User: The target is a DUF5615 domain-containing protein from Rhodobacterales: MKFLIDECLSIALVELAIEAGHVESAHVTRRGMQGWKDHQLMHAIIDDDWTLVTRNSDDFRPRSGSTSQTPCYLGQSLHAGLVCLNLPTGSGRDGQIQYFQTALKFIGNPGDLVNKVLEVDPSPENVEQVVLRIYDFPDDKV
The starting minibinder is: MLSAEEALRLLMDFLRRNGMLQNFEFLRVIAPTGRVDEETGIETHEFVLEFRDEETGEIEPIDVILIYNRKTGDIEVTLTVPPASRRSQ
Where do they meet?

Reply: The binder's fifth strand pairs with the target strand running from Val130 to Ile134. Binder Met20, Leu21 and Phe24 gather around target Phe106, while the binder's tail lies along the helix bearing target Gln98 and Thr102. All structures and outcomes here come from computation, not experiment.

User: Judge the Glu76Phe candidate, in the pairing strand: does predicted binding drop?

Reply: Yes, it drops. Binder Glu76 forms a salt bridge with target Arg133 and rests against Tyr135. Phenylalanine keeps the tyrosine contact but cannot pair with a charge. Binder Val81 gains contact with target Leu132, apparently too little to compensate.

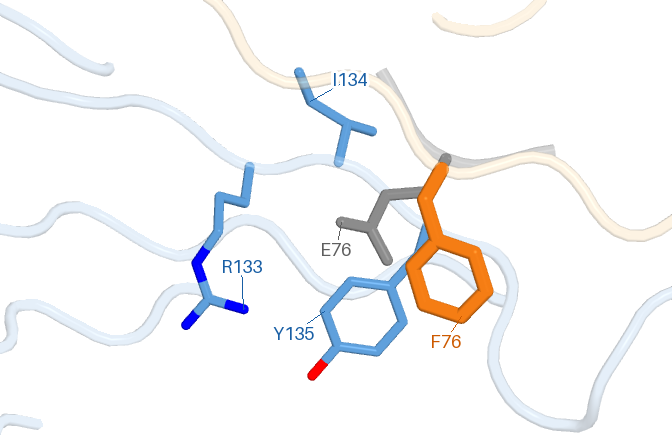
Glu76Phe beside target Arg133, Ile134 and Tyr135, with the old side chain gray, the new one orange and target residues blue. In every panel, a dashed line is a polar contact in that particular model; some don't hold up in repeat predictions, and the text doesn't count them.

User: Does Arg86Lys, in the tail, strengthen or weaken the modelled complex?

Reply: It does neither. Binder Arg86 touches target Ile97 and makes a backbone hydrogen bond to Gln101, but sits near the like charge of Arg93. Lysine has no lasting contact, so those interactions may be minor or may cancel out.

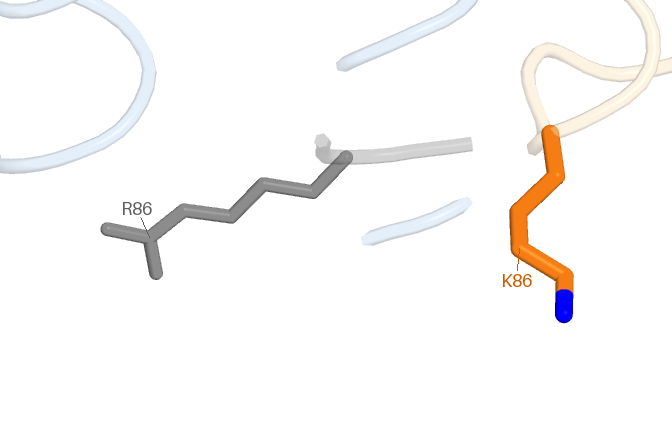
Arg86Lys, with the old binder laid onto the new pose and no target residue close enough to draw.

User: Is Leu21Ala, in the loop after the first helix, predicted to bind worse than the parent sequence?

Reply: Yes, worse. Alanine preserves the backbone hydrogen bond with target Phe106 but loses leucine's side-chain contact with it. Other contacts shift too, and binder Glu60 loses its salt bridge to target Lys105. Leucine's fit against the ring probably helps seat this region.

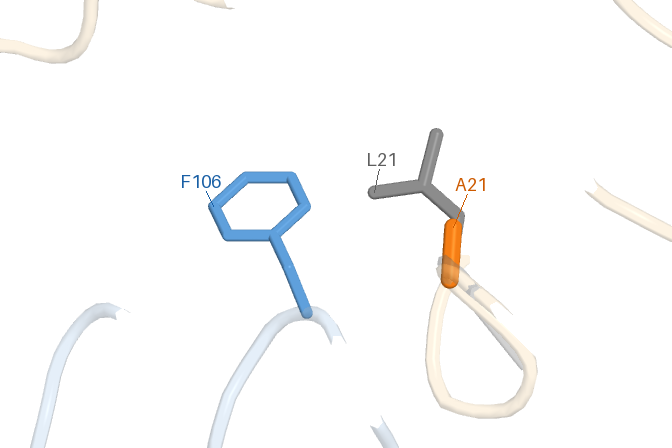
Leu21Ala beside target Phe106.

User: Take Val77Lys, in the pairing strand. Does predicted binding fall?

Reply: Yes, steeply. Binder Val77 shares a backbone hydrogen bond with target Ile134, whereas the lysine candidate cannot be placed reliably on the target. A long, charged side chain may fit poorly where compact, strand-favoring valine sits.

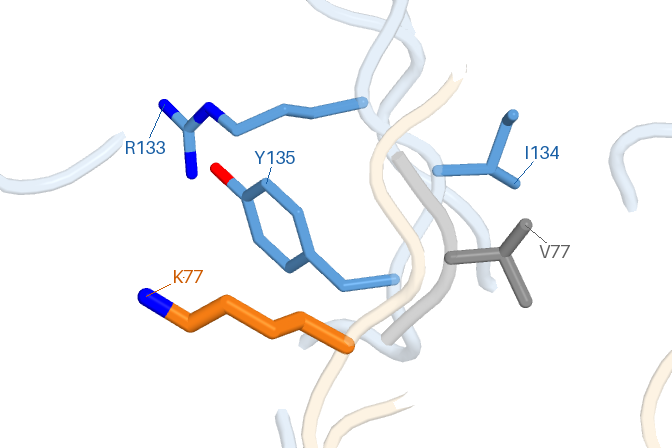
Val77Lys laid onto the parent's pose, with target Arg133, Ile134 and Tyr135.

User: Does Val77Tyr strengthen or weaken the predicted complex?

Reply: It weakens it greatly. Again no trustworthy binding arrangement emerges, so the bond to target Ile134 cannot be assessed. Tyrosine is uncharged and generally comfortable in strands, which points to bulk or shape as the problem.

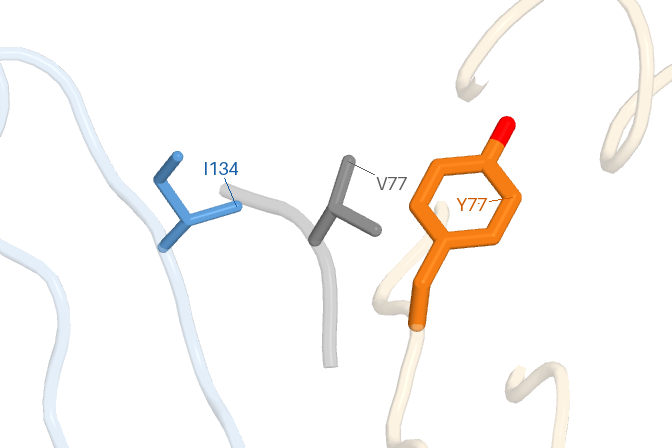
Val77Tyr beside target Ile134.

User: Is Gly19Glu, just past the first helix, expected to bind worse than the parent sequence?

Reply: Yes, worse. Binder Gly19 only grazes target Phe106, Ile107, Gly108 and Gly111. Glutamate reaches Gly111 and Asp112, but binder Met20 loses contact with target Ile107. Glycine can adopt backbone angles that other residues resist, so replacing it may distort this turn.

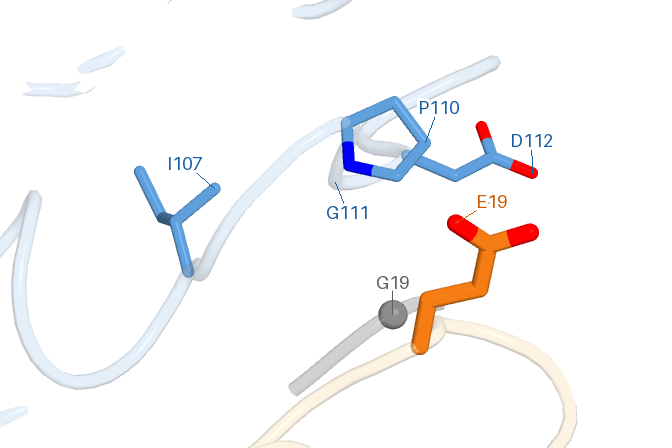
Gly19Glu beside target Ile107, Pro110, Gly111 and Asp112.

User: Judge Leu79Lys, midway along the pairing strand: does computed binding drop?

Reply: Yes, sharply. Binder Leu79 meets target Leu132 through both backbone hydrogen bonding and side-chain contact. With lysine, the model finds no dependable placement. The likely cost is burying a charge where leucines nestle together.

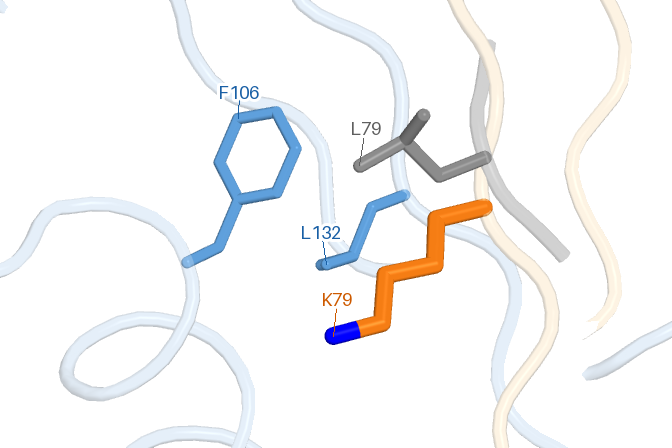
Leu79Lys beside target Phe106 and Leu132.

User: Does Val77Met make the modelled complex stronger or weaker?

Reply: Much weaker. Methionine retains valine's backbone hydrogen bond with target Ile134, so the contacts do not explain the loss. Together with lysine and tyrosine, it suggests that this position needs valine's short, branched shape, and that being hydrophobic is not enough.

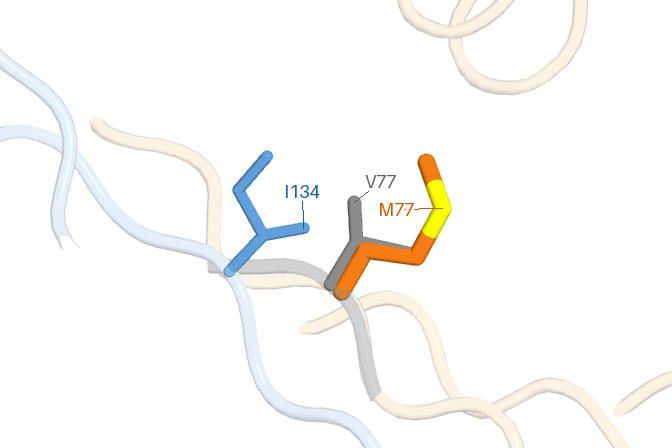
Val77Met beside target Ile134.

User: Is the tail swap Arg86His predicted to bind worse than the parent sequence?

Reply: No, they're comparable. Histidine still touches target Ile97, while giving up both the hydrogen bond to Gln101 and the like-charge encounter with Arg93. As with lysine, the position appears tolerant.

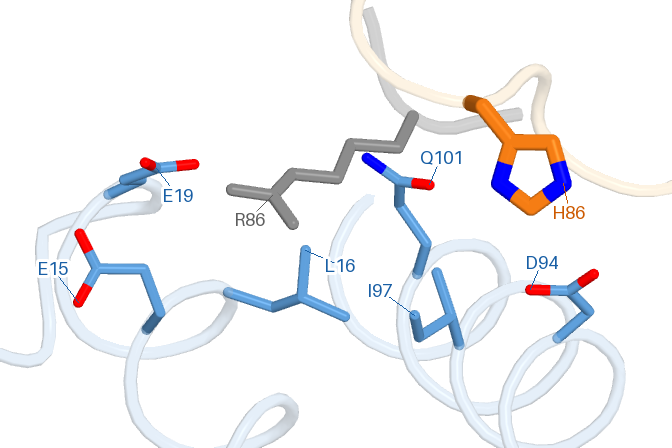
Arg86His with target Glu15, Leu16, Glu19, Asp94, Ile97 and Gln101.

User: Consider Gly19Arg. Does predicted binding decline?

Reply: Yes, by a wide margin. Where glycine merely brushes the target, arginine lies against Asp112, though without a salt bridge. Since both charges fare badly, the turn probably needs glycine's small size or backbone freedom.

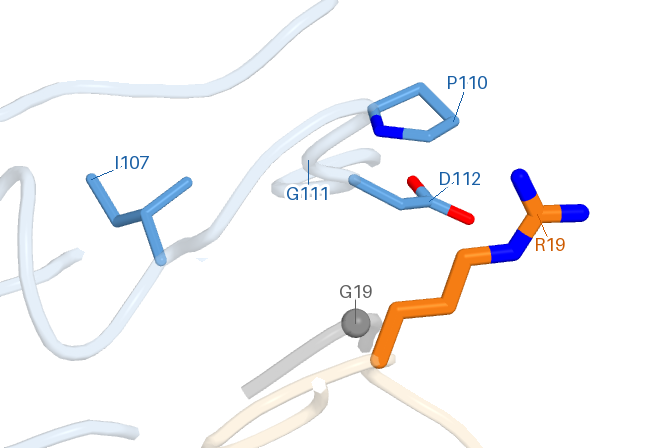
Gly19Arg beside target Ile107, Pro110, Gly111 and Asp112.

User: Does Pro83Ile, just beyond the pairing strand, strengthen or weaken the predicted complex?

Reply: It strengthens it. Binder Pro83 touches target Gln98, Glu128 and Val130. Isoleucine keeps these contacts, reaches Tyr99 and adds a backbone hydrogen bond with Glu128. Unlike proline, it has a backbone NH to donate, so it plausibly extends the strand pairing while covering more hydrophobic surface.

Elsewhere, binder Val81 gains contact with target Leu132, and binder Glu60 loses its salt bridge to target Lys105. This candidate becomes the parent sequence.

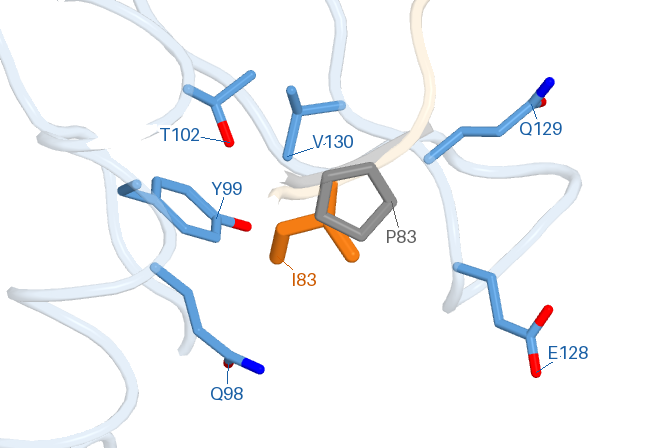
Pro83Ile among target Gln98, Tyr99, Thr102, Glu128, Gln129 and Val130.

User: Is Ala84Ser, next door, expected to bind worse than this parent sequence?

Reply: No, they're comparable. Both small residues touch target Gln101 and Thr102 and hydrogen-bond to Thr102 through the backbone, so the hydroxyl seems to add little. A salt bridge appears between binder Arg86 and target Glu19 without evident benefit. The parent keeps alanine.

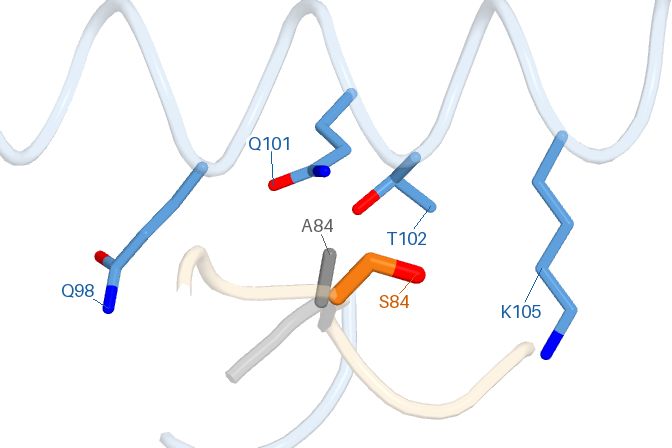
Ala84Ser beside target Gln98, Gln101, Thr102 and Lys105.

User: Judge Asn18Ser, at the end of the first helix: does predicted binding drop?

Reply: No, it climbs. In the parent sequence, binder Asn18 only skims target Ile107, Gly111, Asp112 and Lys116. Serine settles against Lys116, and binder Gln22 gains a hydrogen bond to the backbone of target Ile107. The salt bridge to target Lys105 also passes from binder Asp53 to Glu60.

The smaller side chain may let the adjoining loop sit more snugly. The parent sequence now carries Asn18Ser/Pro83Ile.

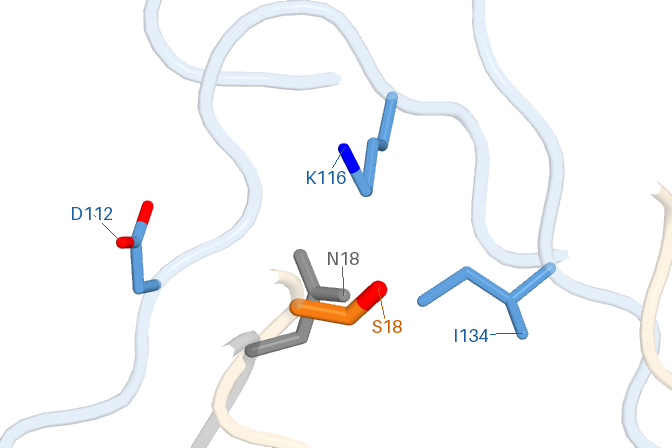
Asn18Ser beside target Asp112, Lys116 and Ile134.

User: Does the loop swap Leu21Phe strengthen or weaken the computed complex?

Reply: It weakens it. Phenylalanine keeps leucine's backbone bond and side-chain contact with target Phe106, but binder Gln22 loses its hydrogen bond to target Ile107. The larger ring may nudge the loop aside. With alanine also worse, leucine's intermediate size seems to suit the space.

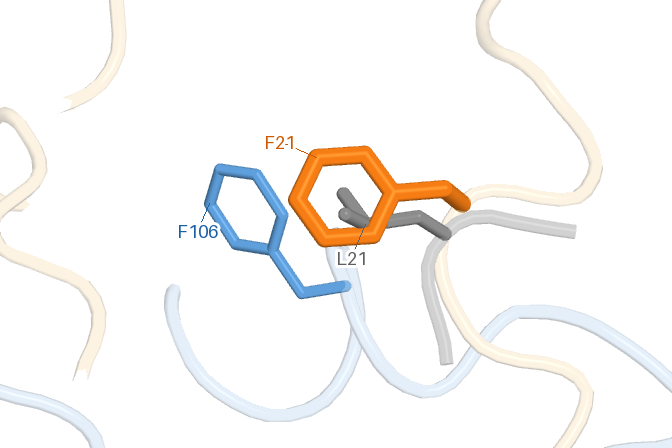
Leu21Phe beside target Phe106.

User: Is Ser88Asp, near the tail's tip, predicted to bind worse than the parent sequence?

Reply: No, they're comparable. Neither residue holds a persistent contact with the target, so the added charge probably faces solvent. Binder Ala84 gains a backbone hydrogen bond to target Gln98, with no clear payoff. The parent keeps serine.

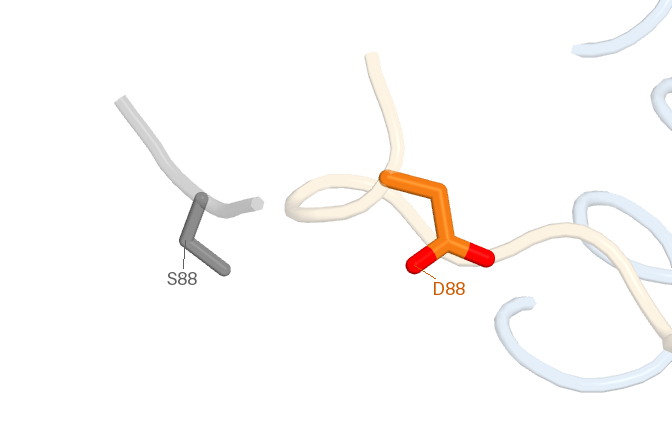
Ser88Asp, with the old binder laid onto the new pose and no target residue close enough to draw.

User: Take Asp13Glu, in the first helix. Does predicted binding fall?

Reply: No, it holds steady. The swap lengthens the side chain and preserves its charge, and neither version engages the target consistently. The parent sequence is unchanged.

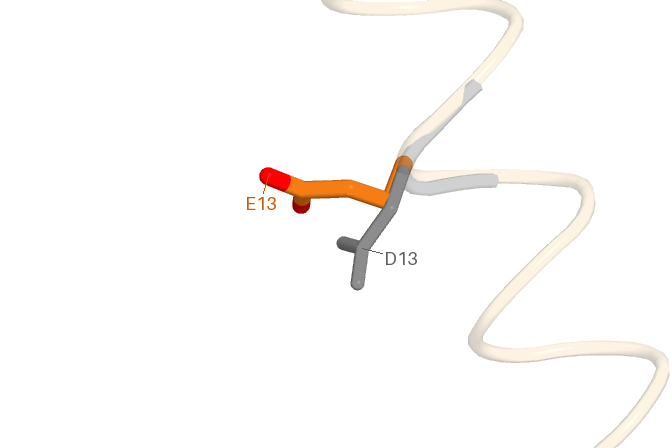
Asp13Glu, with no target residue close enough to draw.

User: Which design comes out best overall?

Reply: The Asn18Ser/Pro83Ile design, which has a confidently modelled interface and is predicted to bind far better than the start. Its sequence is: MLSAEEALRLLMDFLRRSGMLQNFEFLRVIAPTGRVDEETGIETHEFVLEFRDEETGEIEPIDVILIYNRKTGDIEVTLTVPIASRRSQ

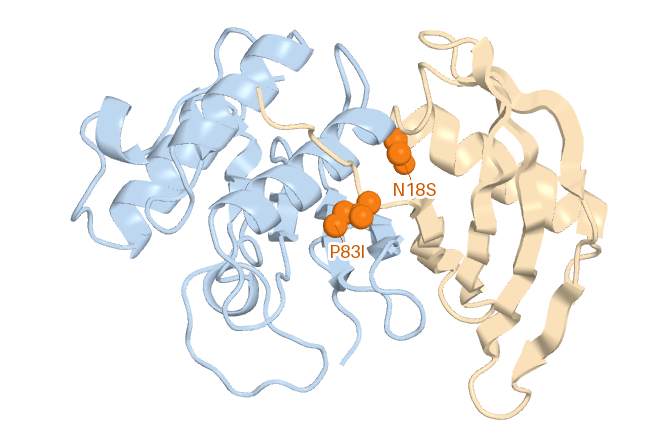
The whole final complex, with the target pale blue, the binder pale orange and the changed side chains at 18 and 83 as orange spheres.

User: What does this target want from a binder?

Reply: The predictions favor a strand that pairs with target Glu128 through Ile134 and carries well-fitted side chains. On the binder, that means glutamate at 76 for target Arg133, compact valine at 77, and leucine at 79 against target Leu132. At 83, they favor a hydrophobic residue with a free backbone NH, such as isoleucine, beside target Tyr99 and Val130.

They also favor a snug loop along target Phe106 and Ile107, with small serine at binder position 18, glycine at 19 and leucine at 21. Binder Phe14, Met20, Phe24 and Val81 supply further hydrophobic contact, though no swap tests them. Binder positions 13, 84, 86 and 88 tolerate the swaps tried without gaining from them.

The changes to avoid, by these predictions, are removing the acid at 76, putting longer or bulkier residues at 77, introducing charge at 19 or 79, and markedly shrinking or enlarging the side chain at 21.